# Nanobody replacements at a strand-and-loop surface of a Cu-Zn superoxide dismutase

The binder covered a patch of β-strands and an adjoining loop on a Cu-Zn family superoxide dismutase from Actinomycetes. All structures and outcomes described here were computed, and none was tested experimentally.

Target sequence: MRRLPLAATGVAAVLVLATGSTAPAGADPVNSLSTDSIPVLTVGRFAPYAEGAKAVTHDPKLVPTGAGVTVAATHVRRGGTLVLLAVRGLVPGRTYGAHAHTKPCGPAPADSGPHFQNVLDPVQPSVDPKYANAANEIWLDFTTNRHGVALSKTVVPWHFGARRARSVVIHFEKTSTHQGHAGTAGARLACVNVAF

Starting nanobody: QVKLEESGGGLVQAGGSLRLSCAASGSTDSLSIMGWFRQAPGKEREFVADIAVFGFYIYYADSVKGRFTIYRDNYKNTVYLQMNSLKPEDTAVYYCNAESFNGGGEYWGQGTQVTVSS

Predicted complex (target, then binder):
Amino acid sequence: MRRLPLAATGVAAVLVLATGSTAPAGADPVNSLSTDSIPVLTVGRFAPYAEGAKAVTHDPKLVPTGAGVTVAATHVRRGGTLVLLAVRGLVPGRTYGAHAHTKPCGPAPADSGPHFQNVLDPVQPSVDPKYANAANEIWLDFTTNRHGVALSKTVVPWHFGARRARSVVIHFEKTSTHQGHAGTAGARLACVNVAF
Amino acid sequence: QVKLEESGGGLVQAGGSLRLSCAASGSTDSLSIMGWFRQAPGKEREFVADIAVFGFYIYYADSVKGRFTIYRDNYKNTVYLQMNSLKPEDTAVYYCNAESFNGGGEYWGQGTQVTVSS
């Protein structure tokens, strides 16, 4: 009850909460057809991996069990996509990296696959800033406040097509922009399944 | 940049009510969370309440839960703190606070005095 009564007044959140109260986005087989995800809203709480988990923590010290996550995305003008990330119950005053990834969350951090890139880097793992950057990928880095709460947003100048991101991953470090390390952010701490 | 302007403070009897307002101006599209802190004489500034700009999140300090309500008018970029059942220990300067998305910064208002008499 405390979660729902106080979540009122978010434009996108209010509309989607009335419809989306049920679905654990599972580790179910991915649809073979592209679907429009506009708008998408995912709400979860981090827990150790289990089948059908919506949000998974791989490091409960830095992303505790029970910590909250919300991911929302919508199309905006000029062919853009807005992505919002909200977290609560993380370590206070701490910077985390966060990115959209190609695969659903699994029991291992690597199961979420590489960063989603609109234009694929032919060289993997991708650390070339021509491809691993905030316009070609979805970067949602954040610093938590004194209560372990943060909101981040980004707008990328593209829409998903047939290839779509399937998760958002929270990382140990801020995302690097340096040559040879672009897009890297250290260990994968947590993952939330998002049906972009 | 962002400017925060508080209003609504004053003197009130114990058990009474006040509503504080904080109007944000400037580059307000960058703001993610707004809230209130307070500071009594000789004490450290303490958290009172936070609200996310889209209403996904509201959080209260334990000392004010059930008595204070924070809410936001997104059209006016204004956050309100309705303070009911006021106690003498609520006497403080109340400061509006705002945080930017992505850890981009923090802003403070000048403060408004609230005095609760016995």
């Amino acid at each position: 009850m405390r979660r729902l009564p106080l979540a009122a007044t978010g434009v996108a959140a209010v509309l989607v909460l009335a419809t989306g109260s049920t679905a654990p986005a599972g580790a179910d087989p991915v649809n073979s057809l592209s679907t429009d995800s506009i708008p998408v809203l995912t709400v979860g709480r981090f827990a150790p991996y289990a089948e059908g988990a919506k949000a998974v923590t791989h490091d409960p010290k830095l992303v505790p069990t029970g910590a909250g996550v919300t991911v929302a995305a919508t199309h905006v003008r000029r062919g853009g996509t807005l992505v919002l990330l909200a977290v609560r119950g993380l370590v206070p005053g701490r910077t985390y990296g966060a990115h959209a990834h190609t695969k659903p969350c699994g029991p291992a951090p690597a199961d979420s696959g590489p960063h989603f890139q609109n234009v694929l880097d032919p060289v993997q793992p991708s650390v070339d800033p021509k491809y691993a950057n905030a316009a070609n990928e979805i970067w949602l880095d954040f610093t938590t406040n004194r209560h372990g709460v943060a909101l981040s947003k980004t707008v990328v100048p593209w829409h998903f097509g047939a290839r779509r991101a399937r998760s958002v991953v929270i990382h140990f470090e801020k995302t690097s922009t340096h040559q040879g390390h672009a897009g890297t952010a250290g260990a994968r701490l947590a993952c939330v399944n998002v049906a972009f | 940049q962002v400017k925060l302007e508080e209003s609504g403070g004053g003197l009130v009897q114990a058990g009474g009510s006040l509503r504080l307002s904080c109007a944000a101006s400037g580059s307000t599209d960058s703001l993610s969370i707004m809230g209130w802190f307070r500071q009594a004489p000789g004490k450290e500034r303490e958290f009172v309440a936070d609200i996310a700009v889209f209403g996904f999140y509201i959080y209260y300090a334990d000392s004010v839960k059930g008595r204070f309500t924070i809410y936001r008018d997104n059209y006016k970029n204004t956050v309100y703190l309705q303070m009911n059942s006021l106690k003498p220990e609520d006497t403080a300067v109340y400061y509006c606070n705002a945080e930017s998305f992505n850890g981009g910064g923090e802003y403070w208002g000048q403060g408004t005095q609230v005095t609760v008499s016995s």

Numbering is sequential along each chain, rather than by an antibody scheme. All replacements were in the binder, and each mutant was made from and compared with the baseline, the best design up to that point.

## The target's hydrophobic strand and its polar flank

Introducing S32V+Y57V sharply lowered predicted affinity. Binder S32 had rested on target L151, and binder Y57 on target V149, but the mutant could not be placed reliably. Branching at 32 or loss of the ring at 57 may have spoiled the fit.

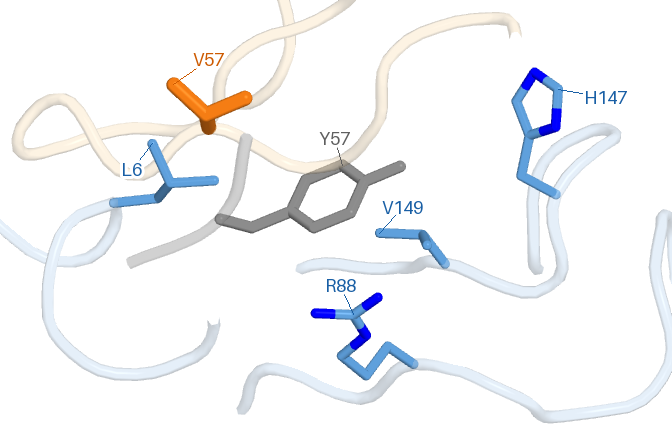
Y57V laid onto the earlier pose near target R88, H147 and V149, with the old side chain gray, the new one orange and target residues blue. The close-ups each come from a single predicted structure, whose polar contacts are dashed; the text counts only contacts that most of the models share.

For G103E+E106D, predicted affinity was improved, and the pair entered the baseline. Binder G103 had only grazed target T143, whereas E103 formed a salt bridge with target K174, which plausibly outweighed repulsion from target D141. The pose shifted, binder D106 brushed target R146, and binder N102 gained a backbone hydrogen bond with target T143. Neither replacement was tested alone.

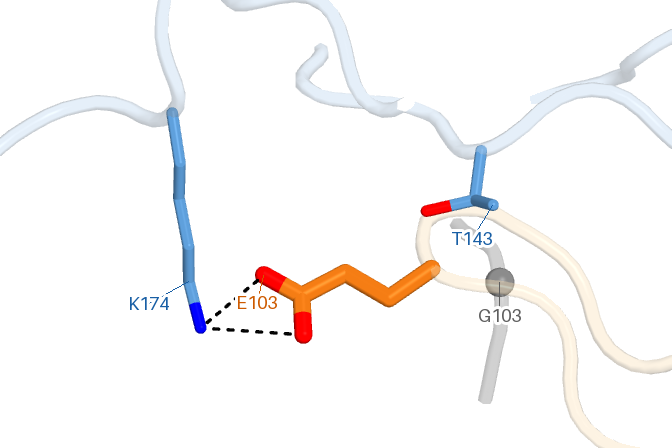
G103E beside target T143 and K174.

Y57F appeared to leave predicted affinity about where it was, and the baseline stood. The ring still lay on target V149 and also reached target L151, while binder A52 lost its packing there. The tyrosine hydroxyl therefore seemed dispensable.

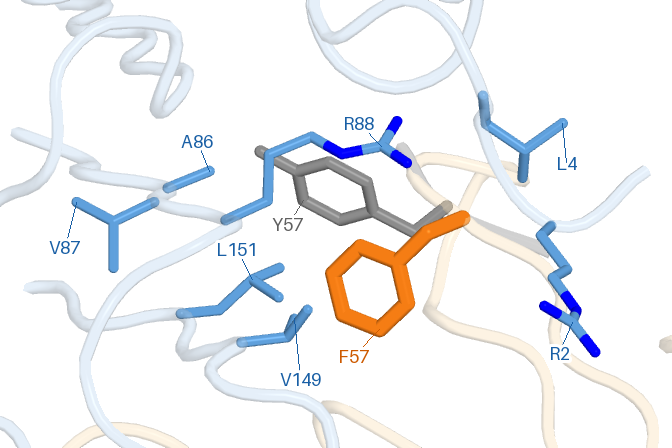
Y57F among target A86, R88, V149 and L151.

## CDR2 and the hydrogen bonds of CDR3

D50N+F56T greatly lowered modelled binding. Binder D50 had lightly touched target N145 and H147, and binder F56 had lain against target T70, A86 and L151. No dependable pose emerged, and the loss of the charge could not be separated from that of the ring.

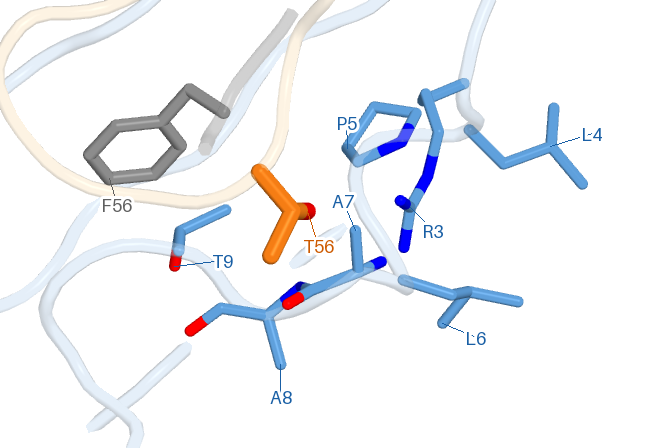
F56T laid onto the earlier pose, with target residues R3 to T9.

The binder bearing F54Q+N102Y was predicted to bind less well than the baseline. Binder N102 had hydrogen-bonded to the target backbone at D141, T143, L151 and K153, whereas tyrosine, perhaps too bulky for that site, made no lasting contact. The mutant bound in a different pose, with its Q54 against target K153 and backbone-bonded to target V155.

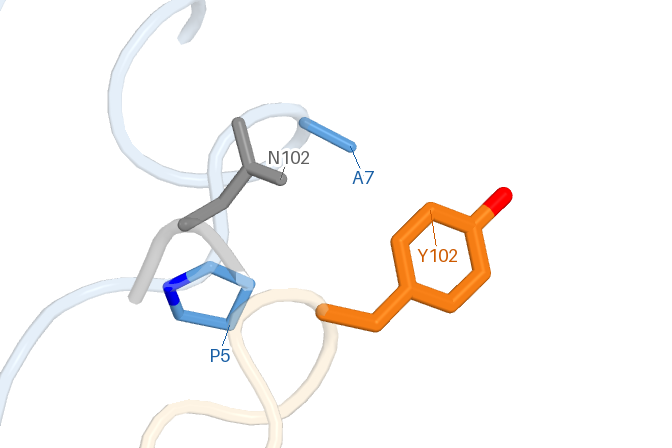
N102Y near target P5 and A7, with the old binder laid onto the new pose.

Introducing I58L+E99V cut predicted affinity steeply. Binder position 58 had no persistent contact before or after. Binder E99 had hydrogen-bonded to target N145, but in the mutant's different pose V99 merely skimmed target R77. Valine's side chain cannot form hydrogen bonds, which may have contributed.

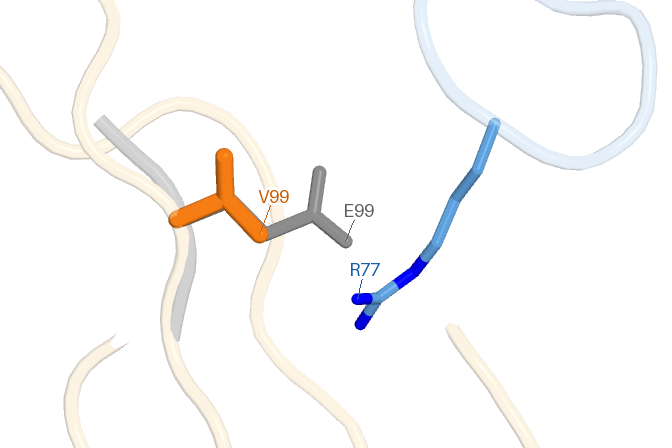
E99V near target R77, with the old binder laid onto the new pose.

Predicted affinity for D29N+G55L+I58R was severely compromised. Of the three binder positions, only D29 had engaged the target consistently, through a backbone hydrogen bond to K153. Leucine might have strained a CDR2 turn that relied on glycine, but without a reliable pose the cause remained open.

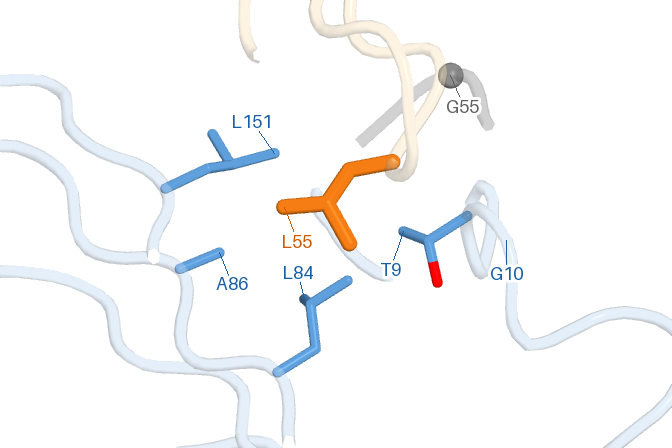
G55L laid onto the earlier pose near target L84, A86 and L151.

## Packing around target V149 and L151

I33F+Y57F+E99Q appeared to leave predicted affinity higher, and all three were carried forward. Binder F33 spanned target V149 and L151, where isoleucine had reached only L151. Binder F57 stayed on target V149, and binder Q99 kept the hydrogen bond to target N145 without a charge.

As the pose shifted, binder D50 gained a hydrogen bond to target H147, while binder A52 and F56 lost their packing on target L151. Since Y57F alone had been neutral, the gain probably involved position 33, position 99 or the combination.

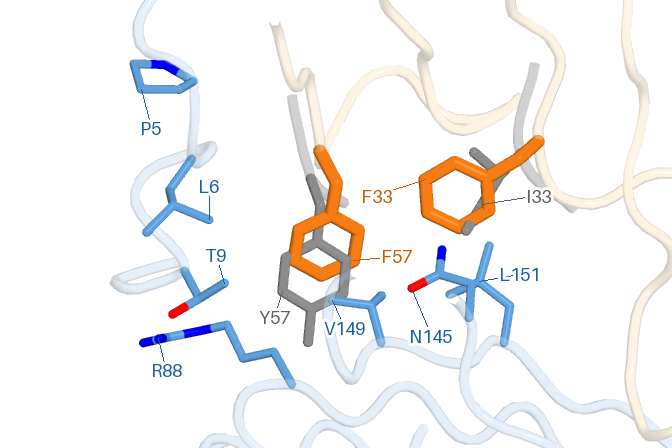
Y57F and I33F with target R88, N145, V149 and L151.

On this baseline, S32N strongly lowered computed binding. Serine had sat against target L151, and the mutant found no well-defined pose. Together with the earlier valine mutant, this suggested little room for a larger side chain at binder position 32.

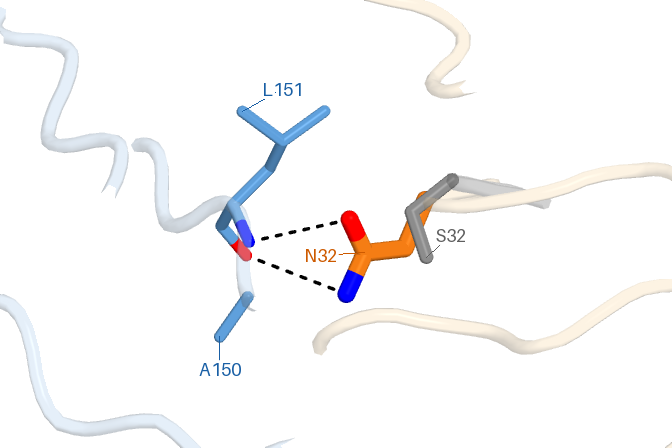
S32N beside target A150 and L151.

The binder bearing A52S was predicted to hold the target better and became the baseline. Both alanine and serine made only marginal contact with target L151. The pose shifted, but the contacts did not explain the gain.

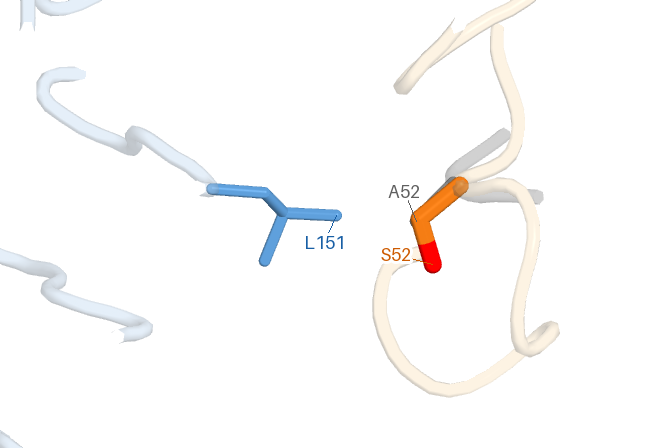
A52S beside target L151.

## CDR2 along target H147 and L151

Introducing Y59V greatly reduced predicted affinity. Valine still met target H147, and binder F37 and F54 gained packing on target R146 and L84, respectively. The loss suggested that a broad aromatic ring suited the histidine better than a short, branched side chain.

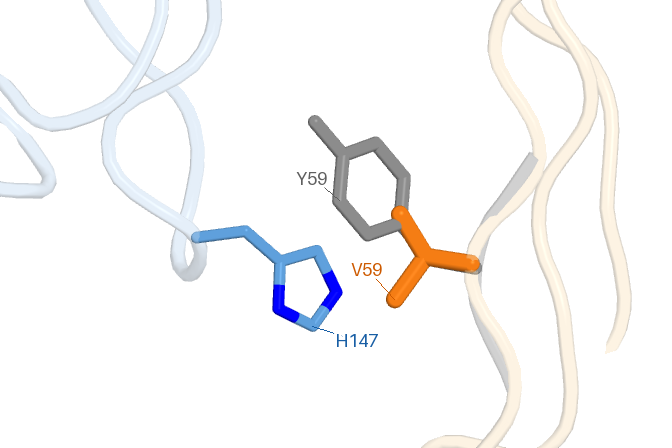
Y59V at target H147, with the old binder laid onto the new pose.

For S52D+V53G, expected affinity was compromised. Binder D52 pressed more closely on target L151, binder G53 lost valine's faint contact there, and binder F54 reached target L84. A carboxylate against a hydrophobic side chain, or a loop loosened by glycine, could have been responsible.

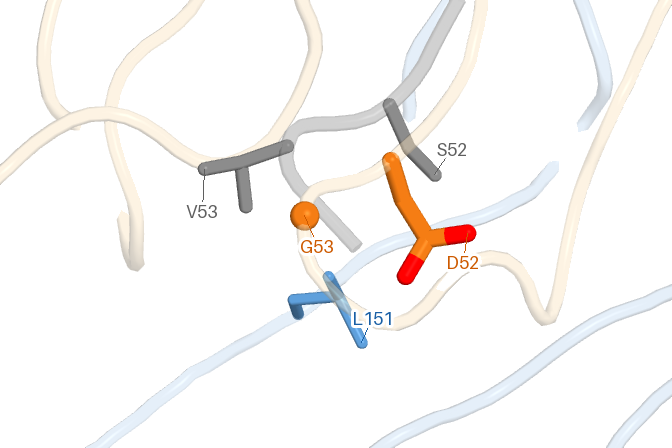
S52D+V53G beside target L151.

## The CDR3 site and the neighbouring aromatic contacts

F54N+N102D seemed to leave predicted affinity far lower. Binder F54 had only brushed target L151, whereas binder N102 had hydrogen-bonded to target S152 and the surrounding backbone. The mutant had no trustworthy pose. Aspartate cannot donate hydrogen bonds as the asparagine amide does, a plausible cause that this pair did not isolate.

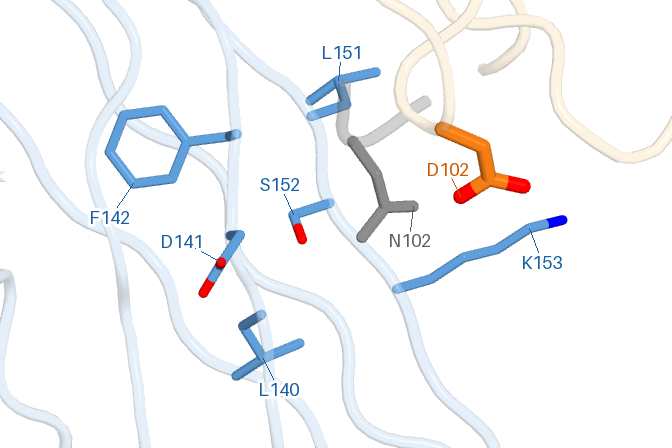
N102D laid onto the earlier pose among target D141, F142, L151, S152 and K153.

F33Q lowered modelled binding by a wide margin. Glutamine exchanged the ring's packing on target V149 and L151 for a hydrogen bond to target N145, and binder F57 gained contact with target A86. These additions apparently could not replace the cover over the hydrophobic pair.

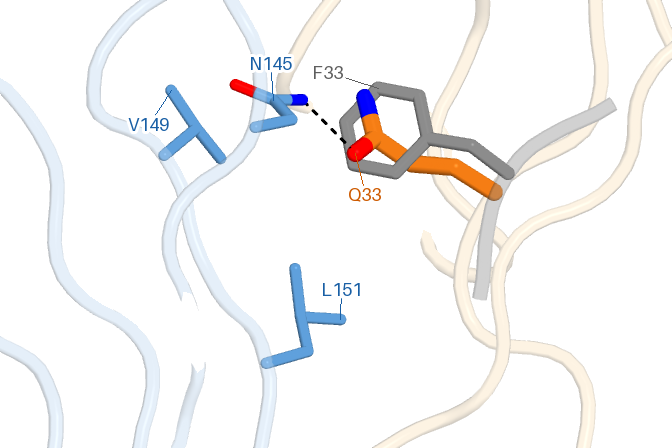
F33Q with target N145, V149 and L151.

The binder bearing Y59G+E103H was predicted to bind far more weakly than the baseline. Glycine gave up the contact with target H147. Binder E103 had nestled against target T95, D141 and F142 and paired with target K174. Histidine kept the F142 contact and hydrogen-bonded to target T143, but lost the salt bridge. Either loss may have mattered, despite new packing of binder F37 on target R146.

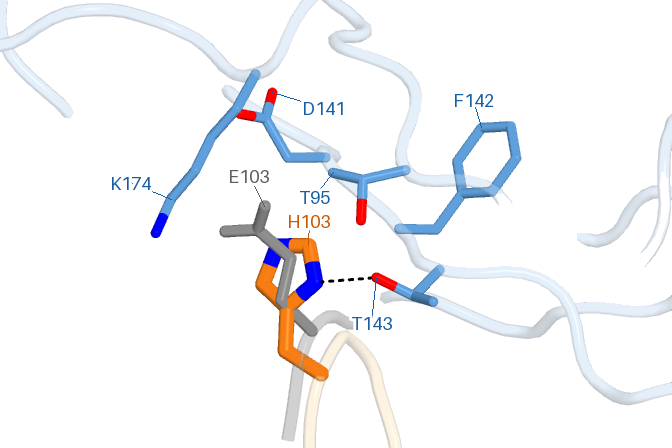
E103H among target T95, D141, F142, T143 and K174.

Introducing F57W+Y59P+N102D sharply lowered predicted affinity, and no reliable pose remained. The replacements enlarged the ring lying on target R88, V149 and L151, removed the ring on target H147, and took away the amide that bonded to the target backbone. Any of these could have disrupted the interface.

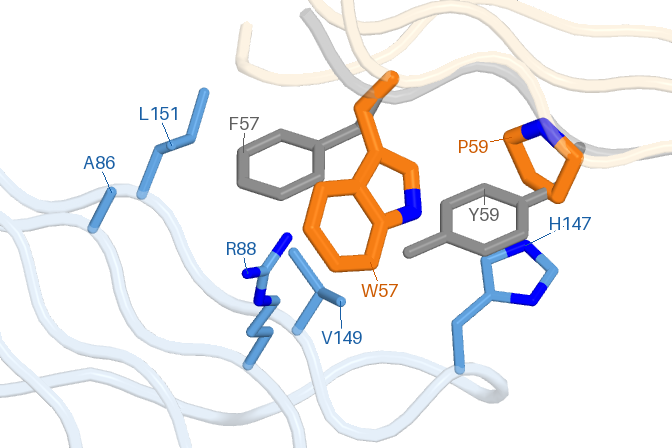
F57W and Y59P laid onto the earlier pose near target R88, H147, V149 and L151.

Predicted affinity for F33L was heavily compromised. Leucine retained contact with target V149 but not L151. In the shifted pose, binder D29, F47 and D50 lost interactions with target K153, R146 and H147, respectively. New contacts, including a salt bridge from binder D50 to target R88, did not compensate. Hydrophobicity alone thus seemed unable to match the reach of phenylalanine.

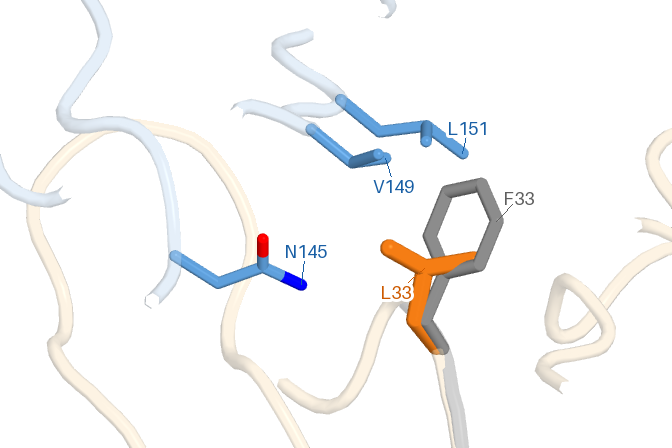
F33L near target N145, V149 and L151, with the old binder laid onto the new pose.

## The whole interface

The best design carried I33F+A52S+Y57F+E99Q+G103E+E106D. It was predicted to bind far better than the starting nanobody, through a well-defined interface.

Final sequence: QVKLEESGGGLVQAGGSLRLSCAASGSTDSLSFMGWFRQAPGKEREFVADISVFGFFIYYADSVKGRFTIYRDNYKNTVYLQMNSLKPEDTAVYYCNAQSFNEGGDYWGQGTQVTVSS

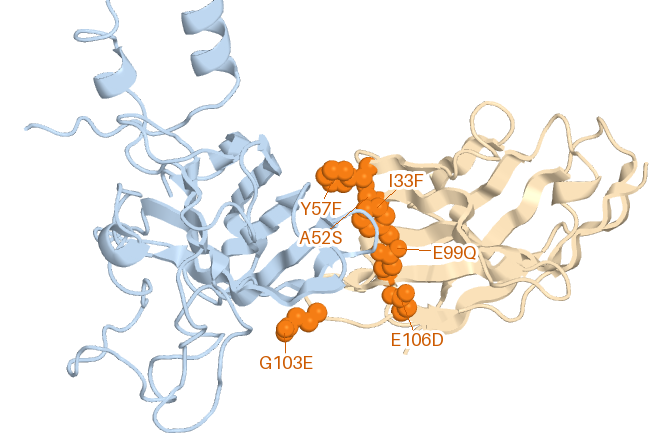
The final complex, with the target pale blue, the binder pale orange and side chains that differ from the start as orange spheres.

The predictions favored aromatic cover for target V149 and L151, supplied by binder F33, F57 and the unvaried F101, with small serines at binder positions 32 and 52. Tyrosine served about as well as phenylalanine at 57. Along the adjoining target segment, they favored binder Y59 and D50 at target H147, and a hydrogen-bonding side chain such as binder Q99 at target N145. Further along CDR3, they favored the N102 amide against the target backbone and an acidic E103 beside target K174, although the evidence for positions 50, 99, 102 and 103 came only from combined replacements.

The clearest changes to avoid in the binder were asparagine at 32, leucine or glutamine at 33, and valine at 59. Every mutant that replaced N102 also fared worse in prediction, and new contacts elsewhere did not make up for disturbing these positions.